# Reading a nanobody interface on an ERCC4 domain, swap by swap

The target is an ERCC4 domain-containing protein from Staphylothermus marinus, possibly just one domain of it, and the binder is a nanobody.

Target sequence: MGFCDYIVSVDEYFVGVERKTPSDFANSVIDNRVFNQAYMLSIIFPRSYILIEGFMFEAQAFSNFPRRAYIGALVSLSLKTAPHGQRGSVSIISVETKSDVITFLELLNKQLEEKDFTNL

Starting nanobody: EVQLVESGGGQVETGGSLRLSCQASGSTSSILVLAWFRQRPGKEREFVATIITSDDTTTYGSSVKGRFTISRDNAKSTVYLQMNSLKPEDTAVYYCYARLNIRASWGQGTQVTVSS

Here is the predicted structure of the unmutated complex.
Amino acid sequence: MGFCDYIVSVDEYFVGVERKTPSDFANSVIDNRVFNQAYMLSIIFPRSYILIEGFMFEAQAFSNFPRRAYIGALVSLSLKTAPHGQRGSVSIISVETKSDVITFLELLNKQLEEKDFTNL
Amino acid sequence: EVQLVESGGGQVETGGSLRLSCQASGSTSSILVLAWFRQRPGKEREFVATIITSDDTTTYGSSVKGRFTISRDNAKSTVYLQMNSLKPEDTAVYYCYARLNIRASWGQGTQVTVSS
Repeated sequence: MGFCDYIVSVDEYFVGVERKTPSDFANSVIDNRVFNQAYMLSIIFPRSYILIEGFMFEAQAFSNFPRRAYIGALVSLSLKTAPHGQRGSVSIISVETKSDVITFLELLNKQLEEKDFTNL
Repeated sequence: EVQLVESGGGQVETGGSLRLSCQASGSTSSILVLAWFRQRPGKEREFVATIITSDDTTTYGSSVKGRFTISRDNAKSTVYLQMNSLKPEDTAVYYCYARLNIRASWGQGTQVTVSS
């Protein structure tokens, strides 16, 4: 389904959210998919997230993806997705559980409704 | 603020062609990206094509690459989607989309129906 899992929309604000498990993240680093996804998110949305649901050790345990490589991918993505020029922001955030993903989406929607990002 | 109005939708037979247009008005010089999305029956809205206003770089969804072409006429503040070799699975409401720095706008959508 397109290139992101959720769209949070309030008025003219649109935020894209791509959810991944740590193993999905690791696999998408290996095949370069996550970098292409991040680029497209940065083009389409003024603000977007890659939301990792789970713990880093899961990538090692289930995908044989070393901790150093995992951290390296996070650093690389954050450097390459910082907002500049015409590209929107792509933030990488980790939460622990499916319930946390739901809470993230609810709070994102609430803060967009309240315009809680325009006063900084 | 940017307003977007699509036109050019309609009915066409499999293998046919249509050209969609989207007229932008308002703060059109602030538009950084123009795009087309579509929503097929029973499906969520999906990406079709983008064009970056600074250098006209284009990107396409995998299901339309090679068949659809996005282009624009800056003087007319208009973005186009040329749709060739249409298939029944291209039946959808097509939406024009404009992204600014922190805001974005959608058009109302235009129906494309591809009959077999």

All structures and binding effects here are computed predictions, with no laboratory measurements behind them. Numbering runs sequentially along each chain and follows no antibody scheme.

The nanobody sits over the end of a target helix and the neighboring strands and loops. Its framework residues Phe37, Phe47 and Trp106 cover a nonpolar patch formed by target Phe3, Phe14, Met40 and Ile44. Of its three binding loops, CDR1 and CDR2 meet target Ile43 and Gln86, while CDR3 reaches from the helix end across to target Glu12 and Tyr13. This design is the current lead until a mutant outperforms it.

## 1. Y97W

Y97W, in CDR3, is computed to be unfavorable. The binder's Tyr97 rests against target Ile44 and hydrogen-bonds to its backbone. Tryptophan could in principle do both, but the mutant cannot be placed reliably, so the cause is unclear.

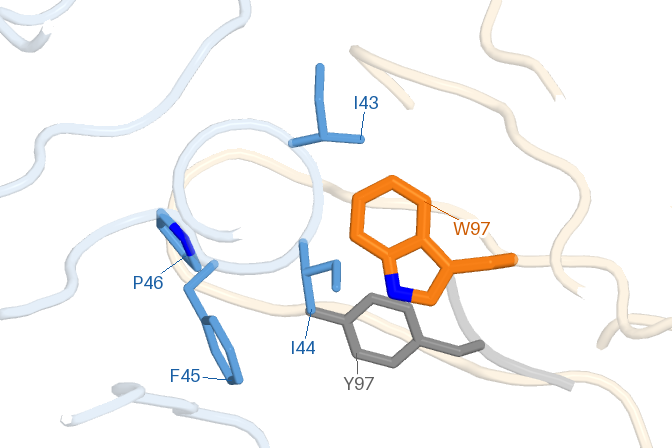
Y97W beside target Ile43 to Pro46, with the old side chain gray, the new one orange and target residues blue. Only one of the repeated predictions is pictured each time, with dashes for its possible hydrogen bonds; a bond that most other predictions lack is treated as absent in the text.

## 2. L32T

L32T, in CDR1, brings a predicted loss. The binder's Leu32 lies against target Gln86, and the shorter, more polar threonine may cover it less well. No trustworthy bound arrangement emerges to check this.

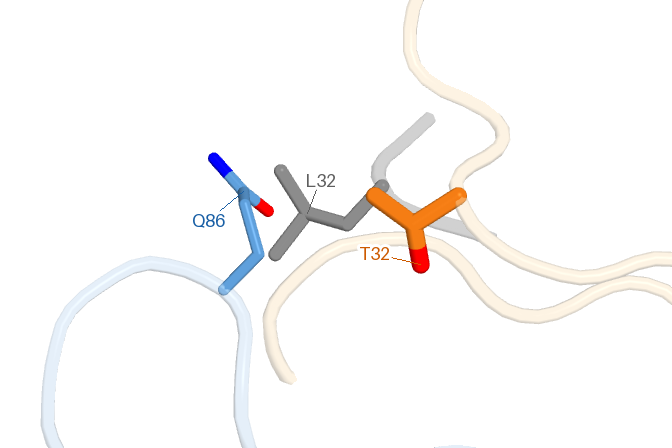
L32T next to target Gln86.

## 3. S54Y+R99M

With S54Y+R99M, predicted binding is greatly reduced. In the current lead, CDR2's Ser54 hydrogen-bonds to target Gln86. CDR3's Arg99 bonds to the backbones of target Ile43 and Gln86 while lying along Ile44, Phe45 and Pro46. The mutant's placement is uncertain, and either swap could be responsible.

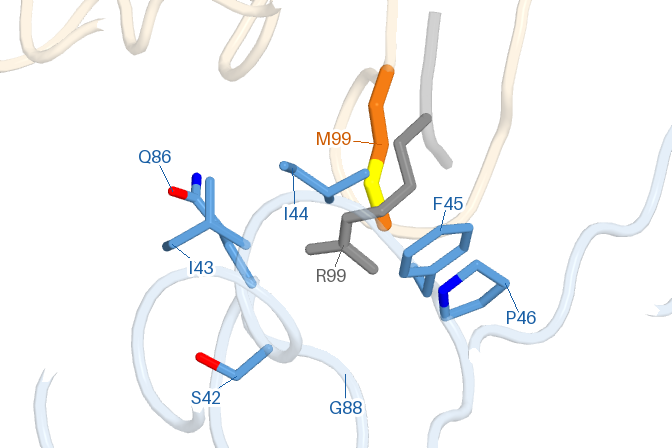
The R99M swap among target Ser42 to Pro46, Gln86 and Gly88.

## 4. R99M

R99M alone gives a large predicted loss, so this swap is damaging even without S54Y. Methionine is long and flexible, but it lacks arginine's hydrogen-bond donors. Losing the links to the target backbone is a likely cause, although the complex is too uncertain to inspect.

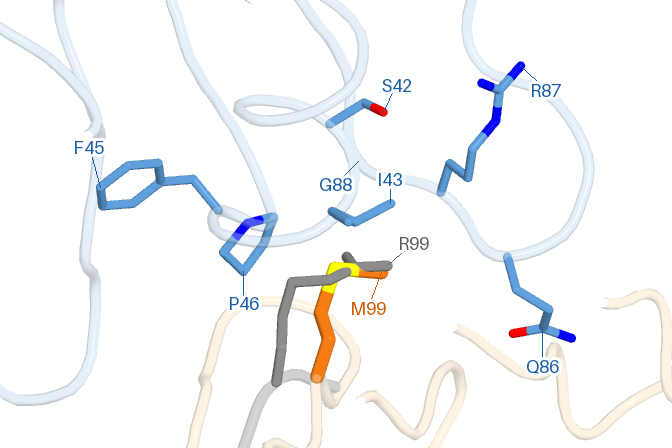
R99M near target Ile43, Phe45, Pro46 and Gln86.

## 5. L32A+V33I

The CDR1 pair L32A+V33I is expected to reduce affinity. It shortens the binder side chain that meets target Gln86 and enlarges the one that meets target Ile43. Lost packing and crowding are both plausible, with no dependable structure to distinguish them.

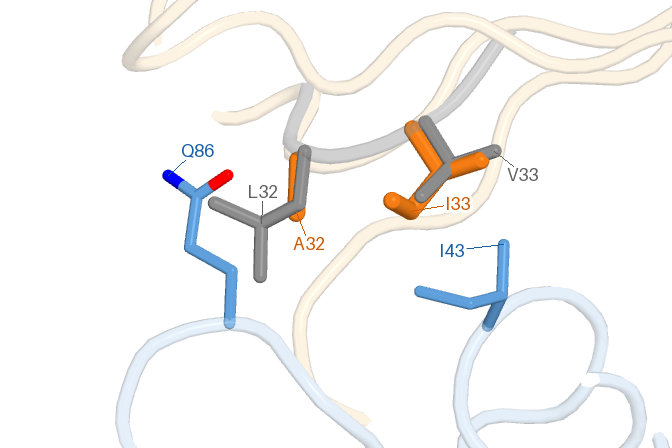
L32A+V33I with target Ile43 and Gln86.

## 6. R99I+L100I

R99I+L100I, in CDR3, is computed to be strongly unfavorable. The binder's Leu100 only grazes target Pro46, so suspicion falls on the loss of Arg99's hydrogen bonds. The mutant has no clear binding mode, however, and neither swap is isolated.

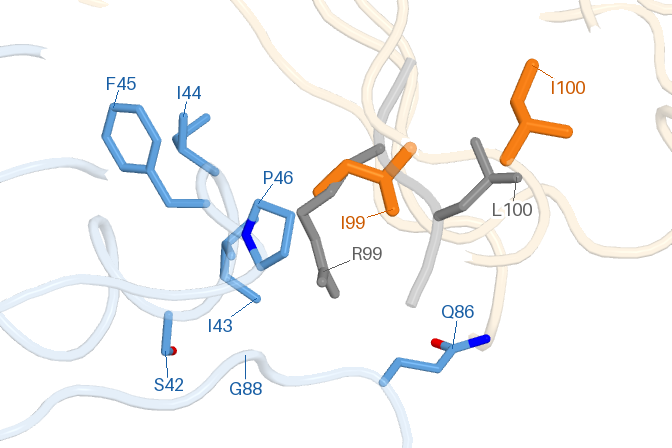
R99I+L100I laid onto the current lead's pose, near target Ile43, Pro46 and Gln86.

## 7. S54G

S54G leaves predicted binding essentially unchanged. The binder's Ser54 hydrogen-bonds to target Gln86, and glycine bonds to the same residue through its backbone. The serine side chain therefore looks dispensable, but the current lead keeps it.

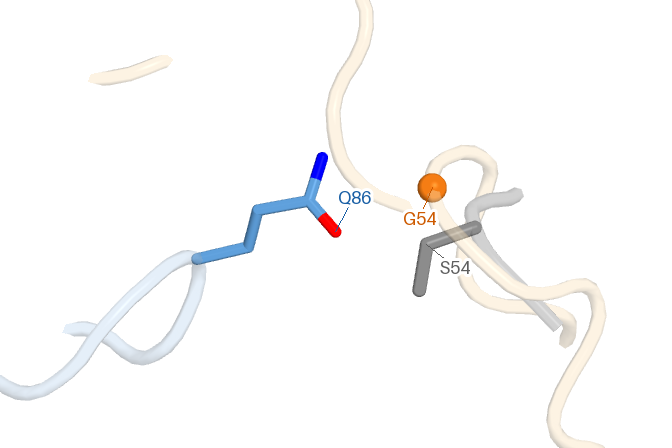
S54G beside target Gln86.

## 8. R99Y+A104G

R99Y+A104G produces a large predicted loss. The binder's Ala104, in CDR3, touches target Phe14 and pairs backbone to backbone with target Glu12. Glycine may loosen that pairing, while tyrosine probably cannot reproduce Arg99's bonds. Both ideas remain inferences, as the mutant finds no convincing fit.

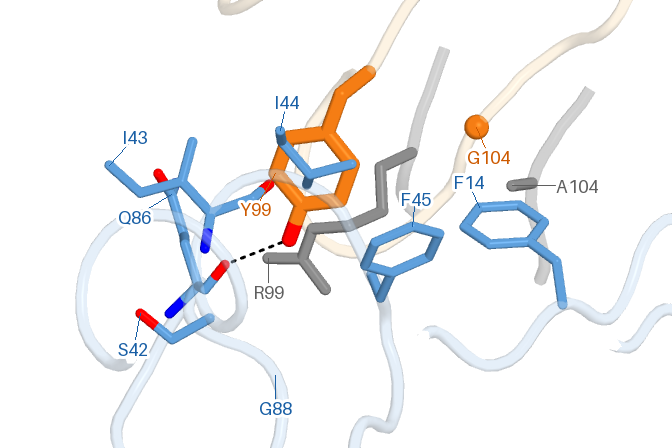
R99Y+A104G with target Phe14, Ser42 to Phe45 and Gln86.

## 9. R99F

R99F is expected to reduce affinity sharply. Phenylalanine offers a broad nonpolar face, but its ring cannot donate hydrogen bonds to the backbones of target Ile43 and Gln86. No reliable complex results, which suggests that packing alone is insufficient here.

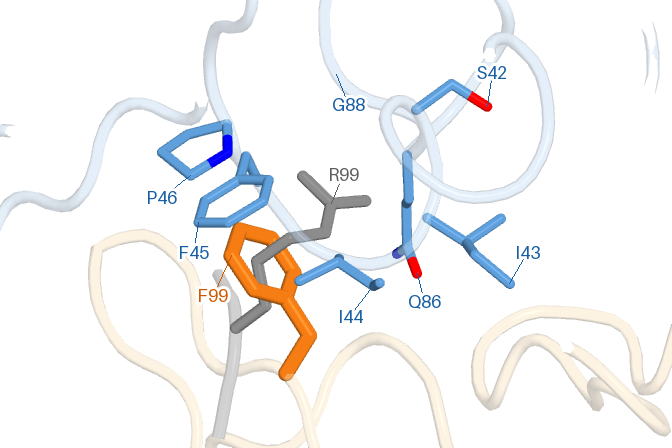
R99F amid target Ser42 to Pro46 and Gln86.

## 10. A104F

For A104F, predicted binding is reduced. The binder's alanine sits close to the target, bonded to the Glu12 backbone and touching Phe14. A bulky ring might push the backbones apart, though the mutant's position is unresolved.

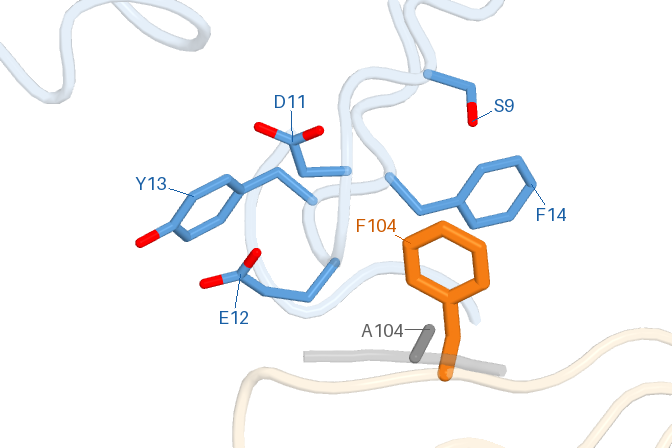
A104F near target Ser9 and Asp11 to Phe14.

## 11. R99W

R99W is computed to be highly unfavorable. Tryptophan does carry a donor, but its rigid ring seems unable to span target Ile43 and Gln86 as arginine's guanidinium group does. Its own contacts cannot be read with confidence.

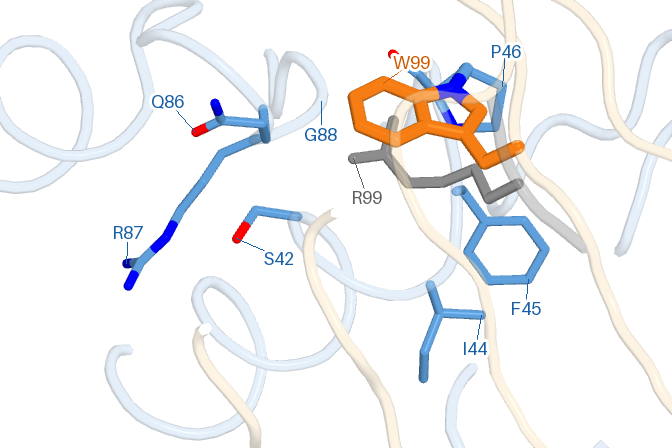
R99W near target Ile44 to Pro46 and Gln86 to Gly88.

## 12. V33Y+I52M

V33Y+I52M leads to a steep predicted loss. The binder's Val33 and CDR2's Ile52 both press compact, branched side chains against target Ile43. Tyrosine may crowd that spot, or methionine may fit it less snugly; the uncertain model settles neither.

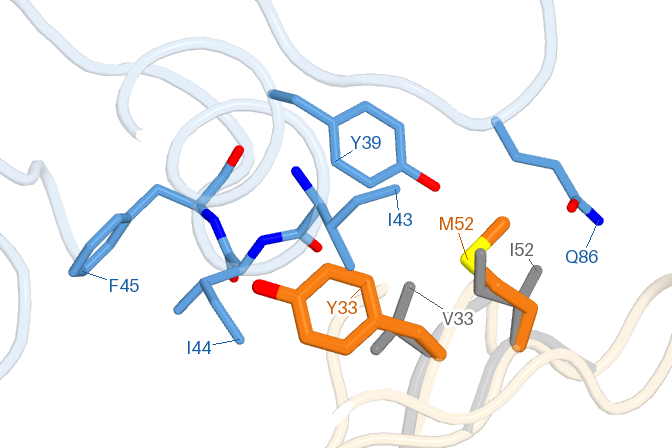
V33Y+I52M laid onto the current lead's pose, by target Tyr39, Ile43 and Gln86.

## 13. R99D

With R99D, predicted binding is severely reduced. Aspartate is short and negatively charged, a poor partner for the target backbone oxygens that accept Arg99's hydrogen bonds. That mismatch may explain why no credible complex appears.

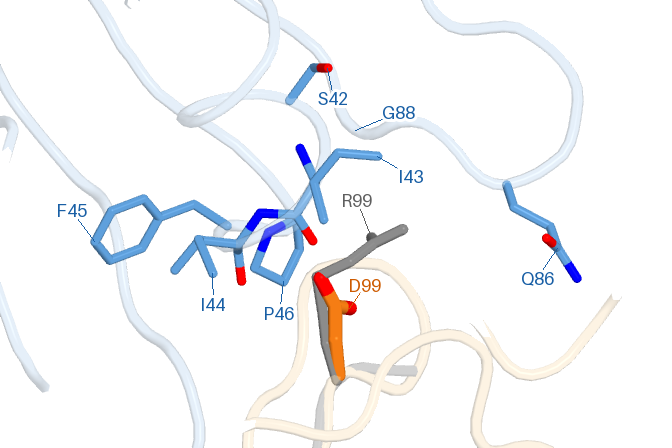
R99D superimposed on the current lead's pose, with target Ser42 to Pro46 and Gln86.

## 14. N101Q

N101Q, in CDR3, gives a predicted gain and becomes the current lead. The binder's Asn101 only brushes target Pro46, and glutamine, one carbon longer, brushes target Gly85 as well. Such light contacts do not really explain the gain.

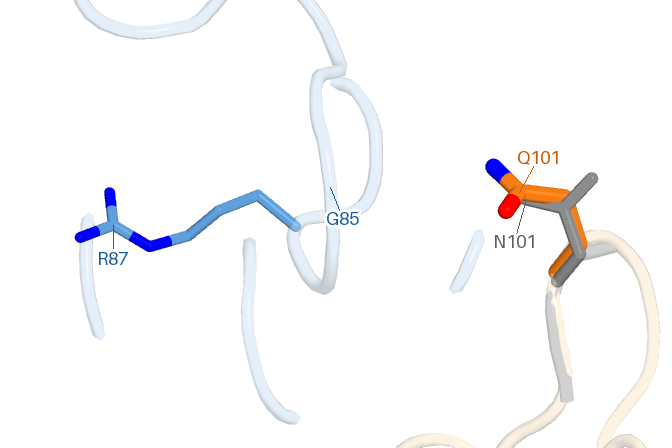
N101Q near target Gly85 and Arg87.

## 15. L32Y+R99E

L32Y+R99E is expected to reduce affinity greatly. It alters the binder's packing against target Gln86 and reverses the charge facing the target backbone at Ile43 and Gln86. The mutant cannot be positioned reliably. Earlier Arg99 swaps make glutamate the likelier cause, but tyrosine may contribute.

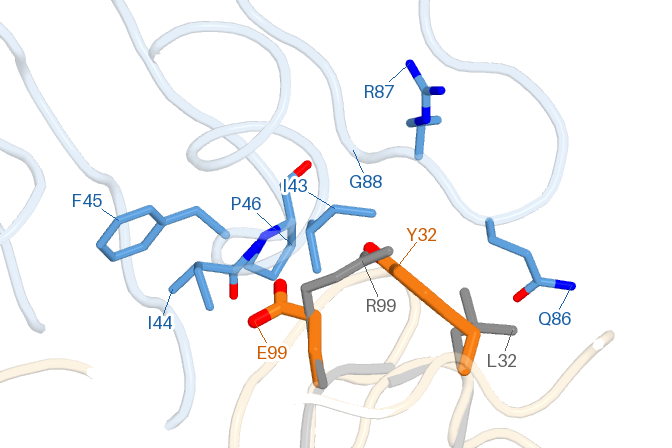
L32Y+R99E laid onto the current lead's pose, with target Ile43 to Pro46 and Gln86 to Gly88.

## 16. Y97W+R103I

Y97W+R103I is computed to be strongly favorable, and both swaps join N101Q in the current lead. The binder's Trp97 keeps tyrosine's packing and backbone hydrogen bond at target Ile44, and its larger ring also reaches target Phe14 and Phe45. Binder Phe37 picks up a contact with target Met1.

In CDR3, Ile103 lies against target Glu12 and Tyr13, as Arg103 does before the swap. The starting design's arginine also forms a salt bridge and a hydrogen bond there, but these are already absent after N101Q, so isoleucine may sacrifice little.

Y97W alone is a predicted loss in the starting design, and R103I is never tested alone, so neither earns sole credit. Tryptophan's value may depend on the rest of the loop.

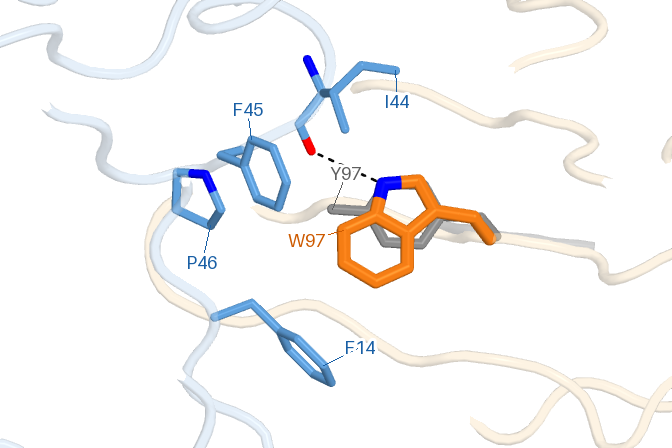
The Y97W swap with target Phe14 and Ile44 to Pro46.

## 17. I52Y+S54Q

The CDR2 pair I52Y+S54Q brings a large predicted loss. The binder's Ile52 contacts target Ile43, while its Ser54 touches and hydrogen-bonds to target Gln86. Both replacements are bigger, so crowding is plausible, although no firm structure confirms it.

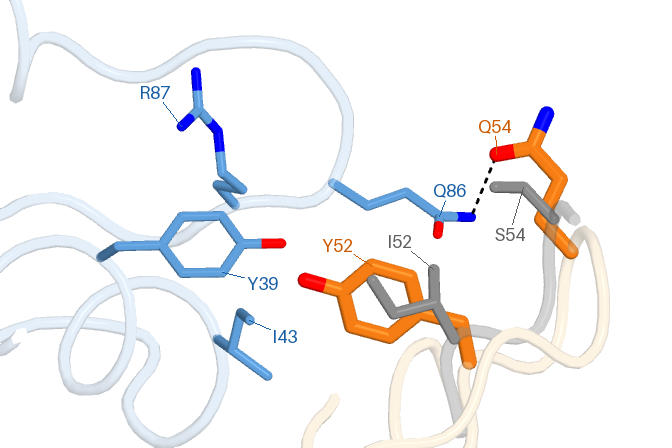
I52Y+S54Q near target Tyr39, Ile43, Gln86 and Arg87.

## 18. V33T

V33T is expected to enhance affinity and is carried forward. Threonine has nearly valine's shape and stays against target Ile43, while adding a hydrogen bond to that residue's backbone. Binder Ala104 also gains contact with target Pro46. The likely benefit is an extra polar bond without extra bulk.

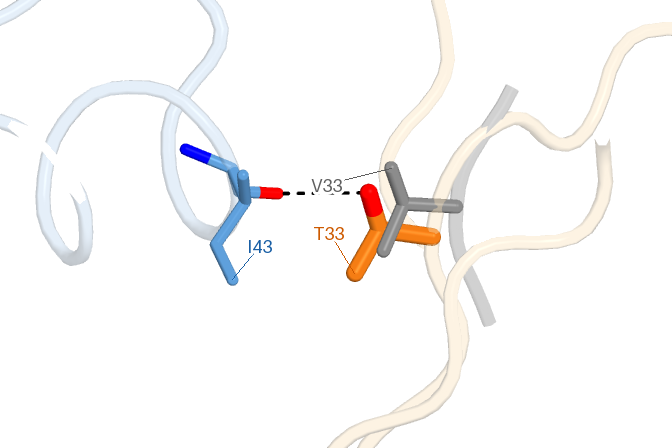
V33T beside target Ile43.

## The final design

The best design overall is V33T+Y97W+N101Q+R103I. Its predicted binding is much improved over the start, and its interface is modelled with confidence.

Final nanobody: EVQLVESGGGQVETGGSLRLSCQASGSTSSILTLAWFRQRPGKEREFVATIITSDDTTTYGSSVKGRFTISRDNAKSTVYLQMNSLKPEDTAVYYCWARLQIIASWGQGTQVTVSS

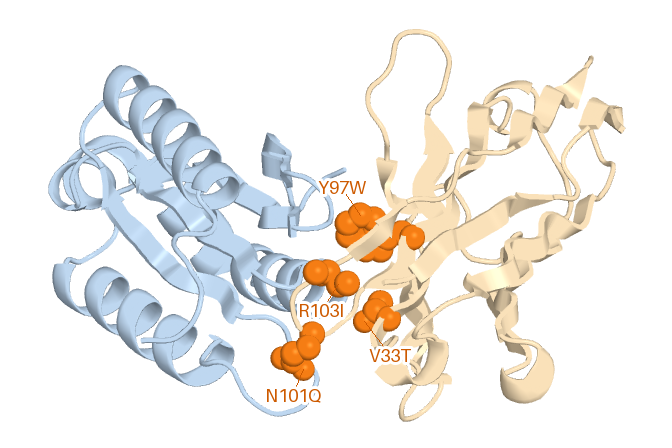
The whole final complex, with the target pale blue, the binder pale orange and the side chains that differ from the start as orange spheres.

## What this target wants from a binder

The predictions favor a binder that covers the nonpolar surface around the target's helix end and hydrogen-bonds to the exposed backbone there. Arginine at binder position 99 is the clearest preference, apparently because it links target Ile43 and Gln86. Small, polar Thr33 and aromatic Trp97 also combine packing with bonds to the target backbone, though the tryptophan is seen to be favored only alongside binder Gln101 and Ile103.

Around this center, the modelled interface keeps the binder's aromatic Phe37, Phe47 and Trp106, none of them varied here, on the nonpolar patch. The predictions also favor keeping leucine at binder position 32, isoleucine at 52 and alanine at 104, where the two backbones pair. Position 54 accepts serine or glycine.

They argue against replacing the binder's Arg99 with nonpolar, aromatic or acidic residues, shortening Leu32, or putting a large ring at 104. Larger or longer side chains at 33, 52 and 54 also look risky, although that evidence comes only from paired swaps.